Designing a minibinder against MutT

The target was the 8-oxo-dGTP pyrophosphatase MutT, a NUDIX family enzyme from Streptomycetaceae.

Target sequence: MLAPEVFAARLPRHVMSACVLVTDPADRILMLHQAHGYPGHPPWWQLPGGLADLDEKPHQTALREAYEESGIELPAAPRLRVVDYRSSVDGWPPVIDFCFDAGRVPTDTPVVLSAEHDRAAWRSHAEWQPHLQPDQRDWFASVWRARTAGVVLHLNDGREL

Starting binder sequence: FENLEELHDFLDEYGDKMTDEEILEIATEFYKKFGDDADVRKGINAKLAEIFGAKKIMKALKR

Predicted starting complex, target first:
């Protein structure tokens, strides 16, 4: 009989990630620009977020990553807006991504970037469109619609079911 | 480099003497040449995950 740890290691694995929508009173949205590209992936803009640590709940991941990446301390109970199942690709496991809405922070809230990002910007949803990569656009449109409609949306690979 | 094995062997032998930027540059040039092959993309990802850590590299794949 396998030890519990060995048995658990043999189960199929999904990675959890989380990100967070942070807005100002004019509904401008915070995004961070990755400082360096990766093979096949030039630098891009993204919401604050990242992968879960062991035993983290998705909202905890979102709040921790926002603090680490922007220096912003967000309220403890953000609202869930989007759950996106991302298929495995290029040897990576599938990812279940949770996008939360942290509401509004004051105008002029300071942003203190971590080393992995070189810029931050606050733009309206419409103003973000020309800065996004094509594969981000449907996903981000769903995030914003979920916020404005006050609903939770379920996506597969960035597309609504 | 002519194949993924040569890239891997080079990075295994010399990678600890290179900066992160140098490693990423070599991997990016290899990707431009051979990255249409899914097995090549998987192999590049595996090597970079070994060097930099899987969590850091996966974060870059949010696209």
């Amino acid at each position: 009989m396998l030890a519990p740890e060995v048995f658990a290691a043999r189960l199929p694995r999904h990675v959890m990630s989380a990100c967070v929508l942070v807005t100002d009173p004019a509904d401008r949205i915070l995004m961070l620009h990755q400082a360096h590209g990766y093979p096949g992936h030039p630098p891009w803009w993204q919401l604050p977020g990242g992968l879960a640590d062991l035993d983290e709940k998705p909202h905890q991941t979102a709040l921790r990553e926002a603090y680490e990446e922007s220096g912003i301390e967000l309220p403890a109970a953000p609202r869930l807006r989007v759950v996106d199942y991302r298929s495995s690709v290029d040897g990576w496991p599938p990812v279940i991504d949770f996008c939360f809405d942290a509401g509004r922070v004051p105008t002029d809230t300071p942003v203190v970037l971590s080393a992995e990002h070189d810029r931050a910007a606050w733009r309206s949803h419409a103003e973000w469109q020309p800065h996004l990569q094509p594969d981000q656009r449907d996903w981000f449109a769903s995030v914003w619609r979920a916020r404005t409609a006050g609903v939770v949306l379920h996506l597969n690979d960035g597309r609504e079911l | 480099f002519e194949n993924l094995e040569e890239l891997h062997d080079f990075l295994d032998e010399y990678g600890d003497k290179m900066t992160d930027e140098e490693i990423l540059e070599i991997a990016t040039e290899f990707y431009k040449k051979f990255g249409d092959d899914a097995d090549v993309r998987k192999g590049i990802n595996a090597k970079l995950a070994e060097i930099f850590g899987a969590k850091k590299i996966m974060k870059a794949l949010k696209r």

All structures and binding outcomes here were predicted computationally, and none was measured.

The first candidate, Arg41Leu/Ile44Ser/Lys55Asp, was predicted to bind far more weakly than the starting design, which remained the parent sequence (the best so far). Binder Arg41 and Lys55 had formed salt bridges with target Asp90 and Asp53, respectively, and binder Ile44 had rested against target Pro39. The candidate could not be placed reliably on the target. Losing positive charge beside the aspartates was a plausible cause, though no change was isolated.

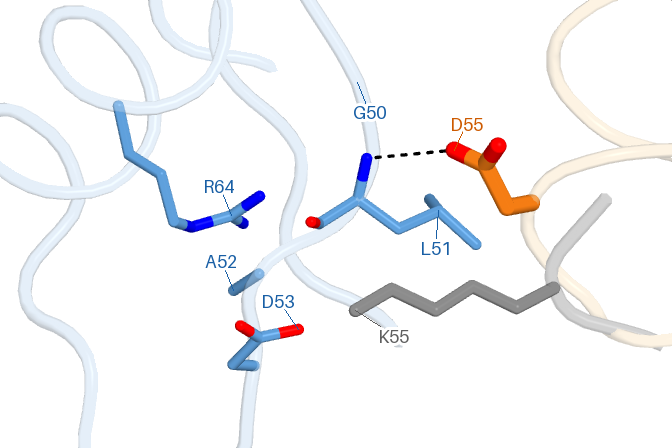
Lys55Asp near target Leu51, Asp53 and Arg64, with the old side chain gray, the new one orange and target residues blue. Dashes in these pictures mark polar contacts in a single prediction; the description keeps to bonds found in a majority of the models.

With Arg41Ala alone, predicted affinity fell far below that of the parent sequence, and no dependable binding mode emerged. Alanine could supply neither the charge nor the reach that this helix 3 arginine had offered target Asp90, suggesting that the pairing anchored the binder. Arg41 stayed.

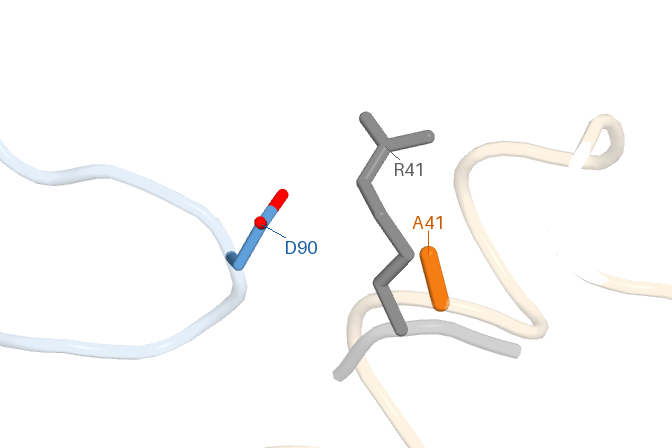
Arg41Ala beside target Asp90, with the candidate overlaid on the parent's pose.

In the model, Tyr31His/Ala54Phe left binding about the same, and it was not adopted. Histidine lay against target Pro39 and Gly40 as tyrosine had, while phenylalanine settled against target Trp92, which alanine had only grazed. Binder Lys62 gained hydrogen bonds, but packing against target Val15, Gly50 and His41 was lost, so gains and losses may have cancelled.

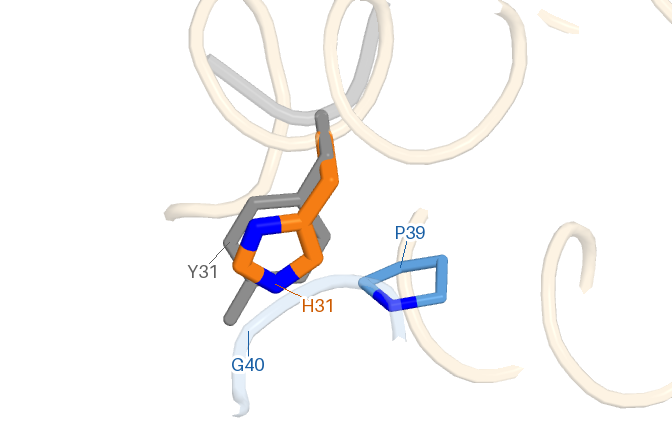
Tyr31His beside target Pro39 and Gly40.

The Ala54Pro candidate was predicted to bind more tightly and became the parent sequence. Proline packed against target Trp92, and binder Ala60 and Lys62 gained backbone hydrogen bonds to target His41 and Arg86, although binder Asn45 and Lys59 gave up polar contacts. Since phenylalanine had also reached the tryptophan, the benefit may have come from proline restraining the backbone near the start of helix 4.

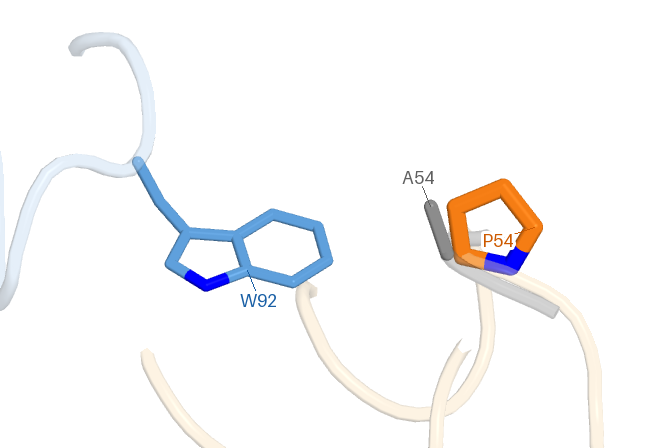
Ala54Pro beside target Trp92.

For Lys42Glu/Ile44Glu/Arg63Met, computed affinity dropped sharply, and the changes were discarded. Binder Glu42 placed negative charge against target Asp90, and binder Glu44 brought a carboxylate to the nonpolar target Pro39. The binder's terminal Arg63 had contacted target Trp44 and Gln133 and formed a salt bridge with Asp135, whereas methionine only brushed the surface. Any of these mismatches could have contributed.

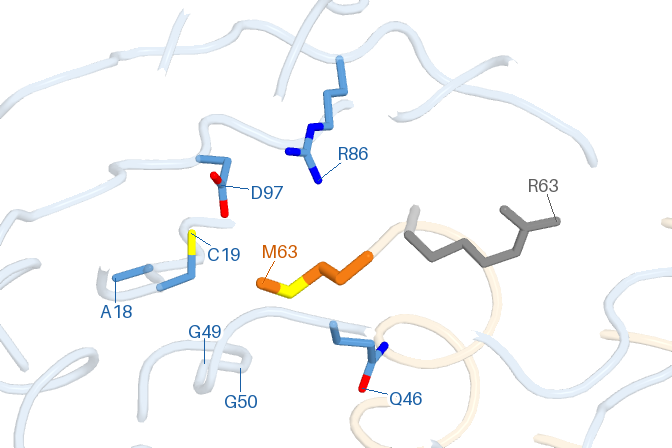
Arg63Met near target Cys19, Gln46 and Arg86.

Asn45Phe/Leu61Trp appeared to worsen binding in the model and was set aside. Phenylalanine kept asparagine's contact with target Trp92. Binder Leu61 had sat against target His41 and Trp92, but its replacement lay against Pro39 instead, and binder Ile57 also lost contact with target Trp92. The larger ring may not have fitted the leucine's space.

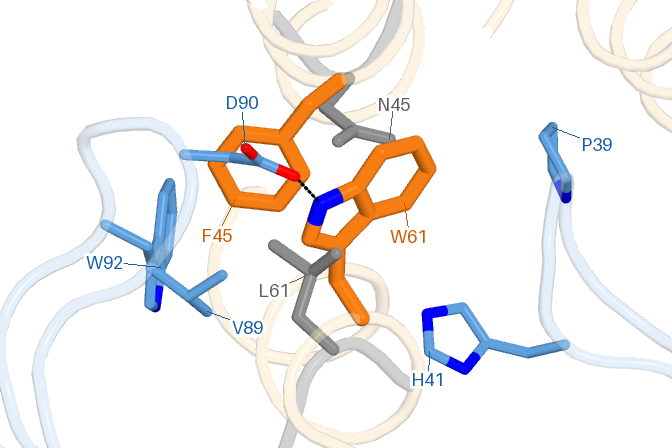
Leu61Trp and Asn45Phe among target Pro39, His41 and Trp92.

Against the parent sequence, Glu21Gln/Arg63Val was expected to bind more weakly and was not kept. Binder Glu21 had touched target His36, while glutamine found no stable partner. Valine still met target Trp44 and made a backbone hydrogen bond to Arg86, but could not replace the salt bridge to Asp135. Either loss might have mattered.

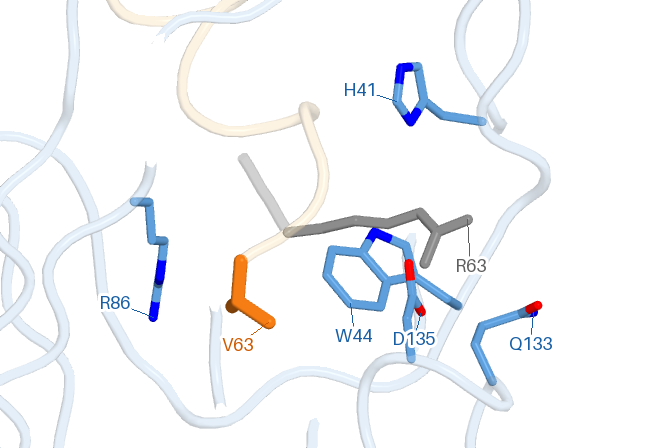
Arg63Val near target Trp44, Arg86 and Asp135.

With Lys62Tyr, predicted affinity improved, and the change was carried forward. Lysine had contacted target Val95 and the backbone of Ser87. Tyrosine preserved a backbone hydrogen bond to target Arg86, nestled among Arg86, Val89, Trp92 and Val95, and hydrogen bonded to the backbone of Val89, Trp92 and Pro93. A ring tipped with a hydroxyl seemed well suited to this mix of nonpolar side chains and accessible backbone.

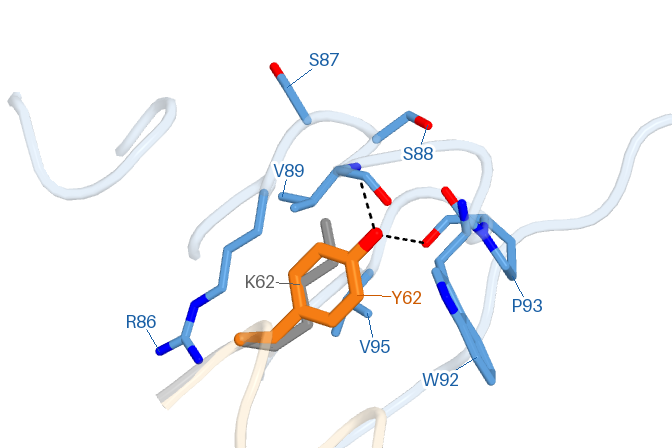
Lys62Tyr among target Arg86, Val89, Trp92, Pro93 and Val95.

In the model, Phe1Met/Gly35Ala made the binder better at binding, and both changes entered the parent sequence. Neither loop position had a lasting target contact before or after, so direct contacts did not explain the gain. Elsewhere, binder Lys55 gained a hydrogen bond to the backbone of target Leu51, binder Lys59 bonded to target Gln46, and binder Ala60 met target His41.

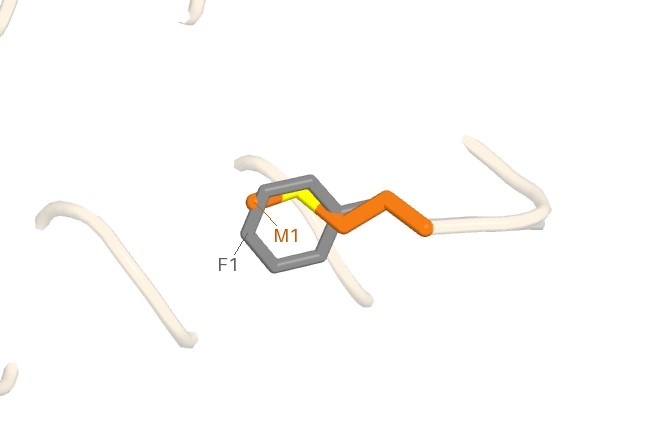
Phe1Met, with no target residue near enough to draw.

The Ala49Met/Met58Tyr candidate was predicted to bind less tightly than the parent sequence and was dropped. Binder position 49 touched target Trp92 with either side chain. Binder Met58 had fitted among target Val15, Leu51, Trp92 and Pro93, while tyrosine gave up Val15 and Pro93 and reached Val95. A flexible chain may have followed this hydrophobic patch better, although added bulk at position 49 could also have hurt.

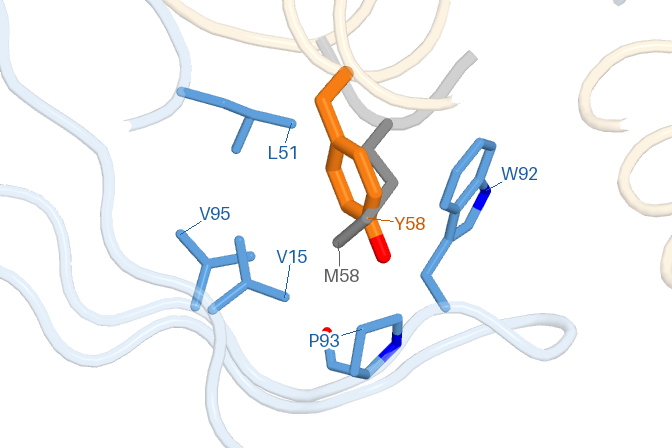
Met58Tyr among target Val15, Leu51, Trp92, Pro93 and Val95.

For Arg41Tyr/Lys59Leu/Arg63Gly, computed affinity was greatly diminished, so the parent sequence stood. No reliable complex was obtained. Binder Lys59 had formed salt bridges with target Glu69 and Glu116, which leucine could not do, while binder Arg63 had only skimmed the target in this parent. Removing binder Arg41 from target Asp90 might have been enough by itself, given the Arg41Ala result.

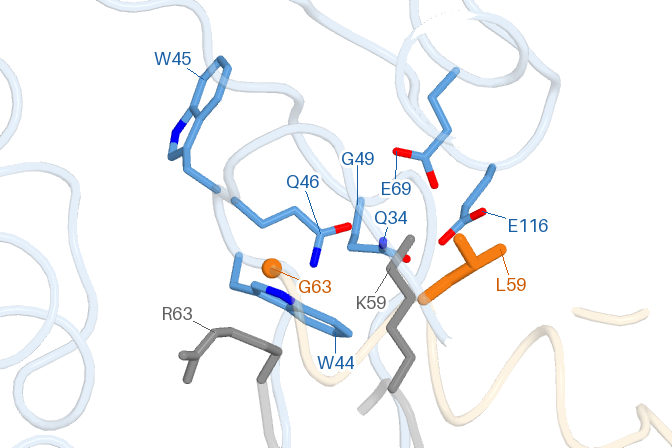
Lys59Leu and Arg63Gly overlaid on the parent's pose, with target Trp44, Gln46, Glu69 and Glu116.

Phe34His/Ala38Glu/Lys42Arg appeared to strengthen binding in the model, giving a new parent sequence. Arginine kept lysine's packing against target Asp90 and added a hydrogen bond to its backbone. Binder Glu38 reached the same aspartate despite their like charges, where alanine had made no steady contact, and position 34 stayed out of the interface. The new hydrogen bond was a plausible contributor, though the changes came together.

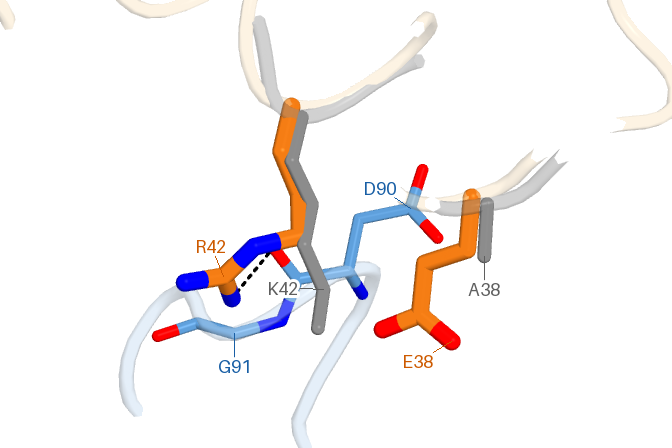
Lys42Arg and Ala38Glu beside target Asp90 and Gly91.

The Thr28Met/Lys56Trp/Arg63Leu candidate was predicted to bind much more weakly and was rejected. Binder Met28 and Trp56 both packed against target Tyr38, which their predecessors had scarcely reached. Leucine exchanged arginine's contacts with target Trp44 and Asp135 for a backbone hydrogen bond to Gln46, and binder Lys55 and Tyr62 lost hydrogen bonds to the target backbone. These losses may have outweighed the extra packing.

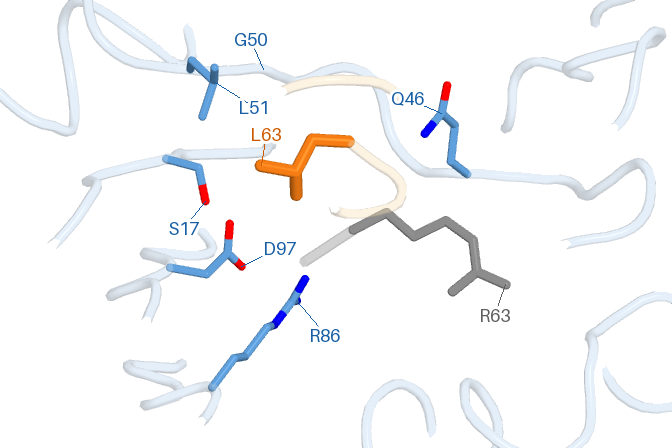
Arg63Leu near target Gln46, Arg86 and Asp97, with the parent binder overlaid on the candidate's pose.

With Arg42Ala, predicted affinity declined, and arginine was retained. Alanine hardly reached target Asp90, losing both the packing and the hydrogen bond to its backbone. This single change supported a role for the long binder side chain, without showing that it alone had caused the earlier gain.

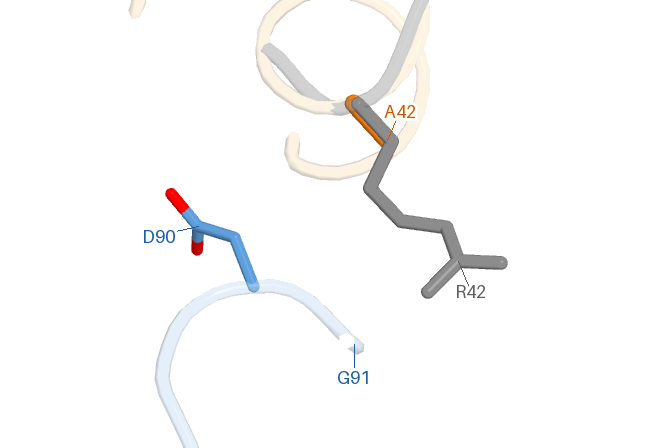
Arg42Ala beside target Asp90 and Gly91.

In the model, Leu61Met left the binder far worse at binding and was not adopted. Methionine kept leucine's contact with target Trp92 and added His41 and Val89, so the contacts did not account for the drop. Together with the earlier tryptophan candidate, it suggested a preference for leucine's compact, branched shape.

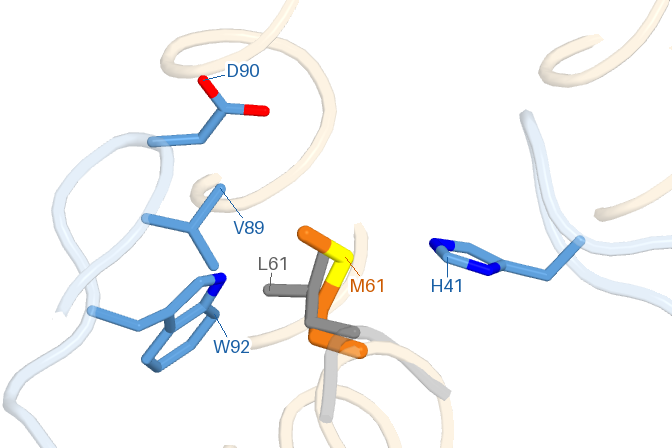
Leu61Met among target His41, Val89 and Trp92.

The Tyr31Leu/Lys59Phe/Tyr62His candidate was expected to bind far more weakly than the parent sequence and was discarded. Its position on the target was uncertain. Leucine removed the ring that had lain against target Pro39 and Gly40, phenylalanine removed the charge facing Glu69 and Glu116, and histidine lacked the hydroxyl suited to the backbone around Trp92. The individual effects could not be separated.

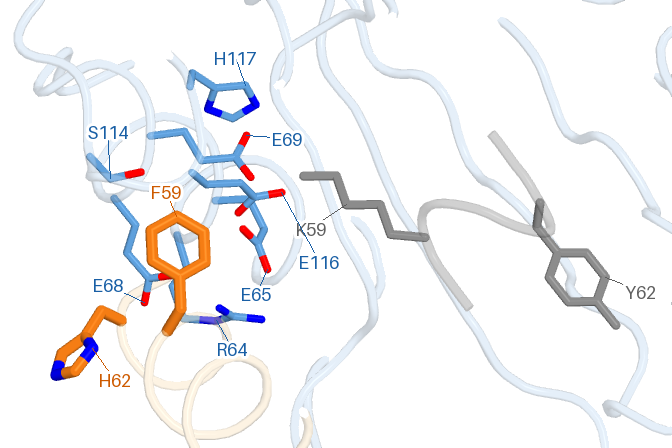
Tyr62His and Lys59Phe overlaid on the parent's pose, with target Glu65, Glu69 and Glu116.

The best design overall carried Phe1Met/Phe34His/Gly35Ala/Ala38Glu/Lys42Arg/Ala54Pro/Lys62Tyr. It was predicted to bind far better than the starting design, with a confidently modelled interface.

Final binder sequence: MENLEELHDFLDEYGDKMTDEEILEIATEFYKKHADDEDVRRGINAKLAEIFGPKKIMKALYR

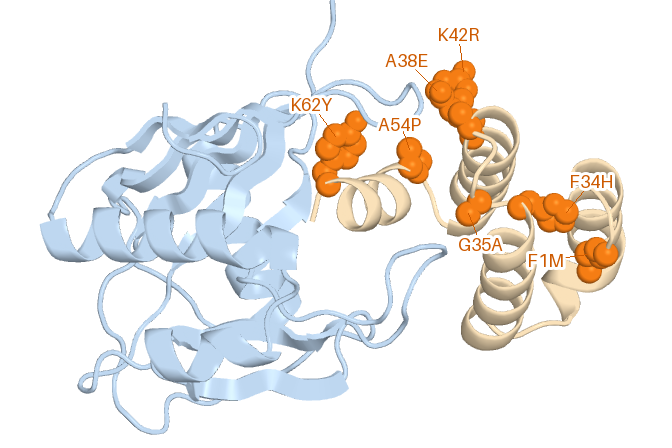
The final complex, with the target pale blue, the binder pale orange and side chains that differ from the start as orange spheres.

The predictions favored a binder that gripped the target loop around Asp90 and Trp92. On binder helix 3, this meant arginines at 41 and 42, directed at the aspartate's side chain and backbone. On helix 4, it meant proline at 54, leucine at 61 and tyrosine at 62, each supported by a single change, with hydrophobic Ile57 and Met58 completing the packing around the tryptophan.

Less directly, the predictions favored positive charge at binder positions 55, 59 and 63, facing target Asp53, the Glu69 and Glu116 pair, and Asp135, respectively, and nonpolar packing by binder Tyr31, Ile44 and Leu48 on target Pro39. They disfavored candidates that removed the basic residues at 41, 42, 55, 59 or 63, or put aromatic rings at 58 or 61. Extra contacts alone were a poor guide, since even the conservative Leu61Met touched more of the target while sharply lowering predicted affinity.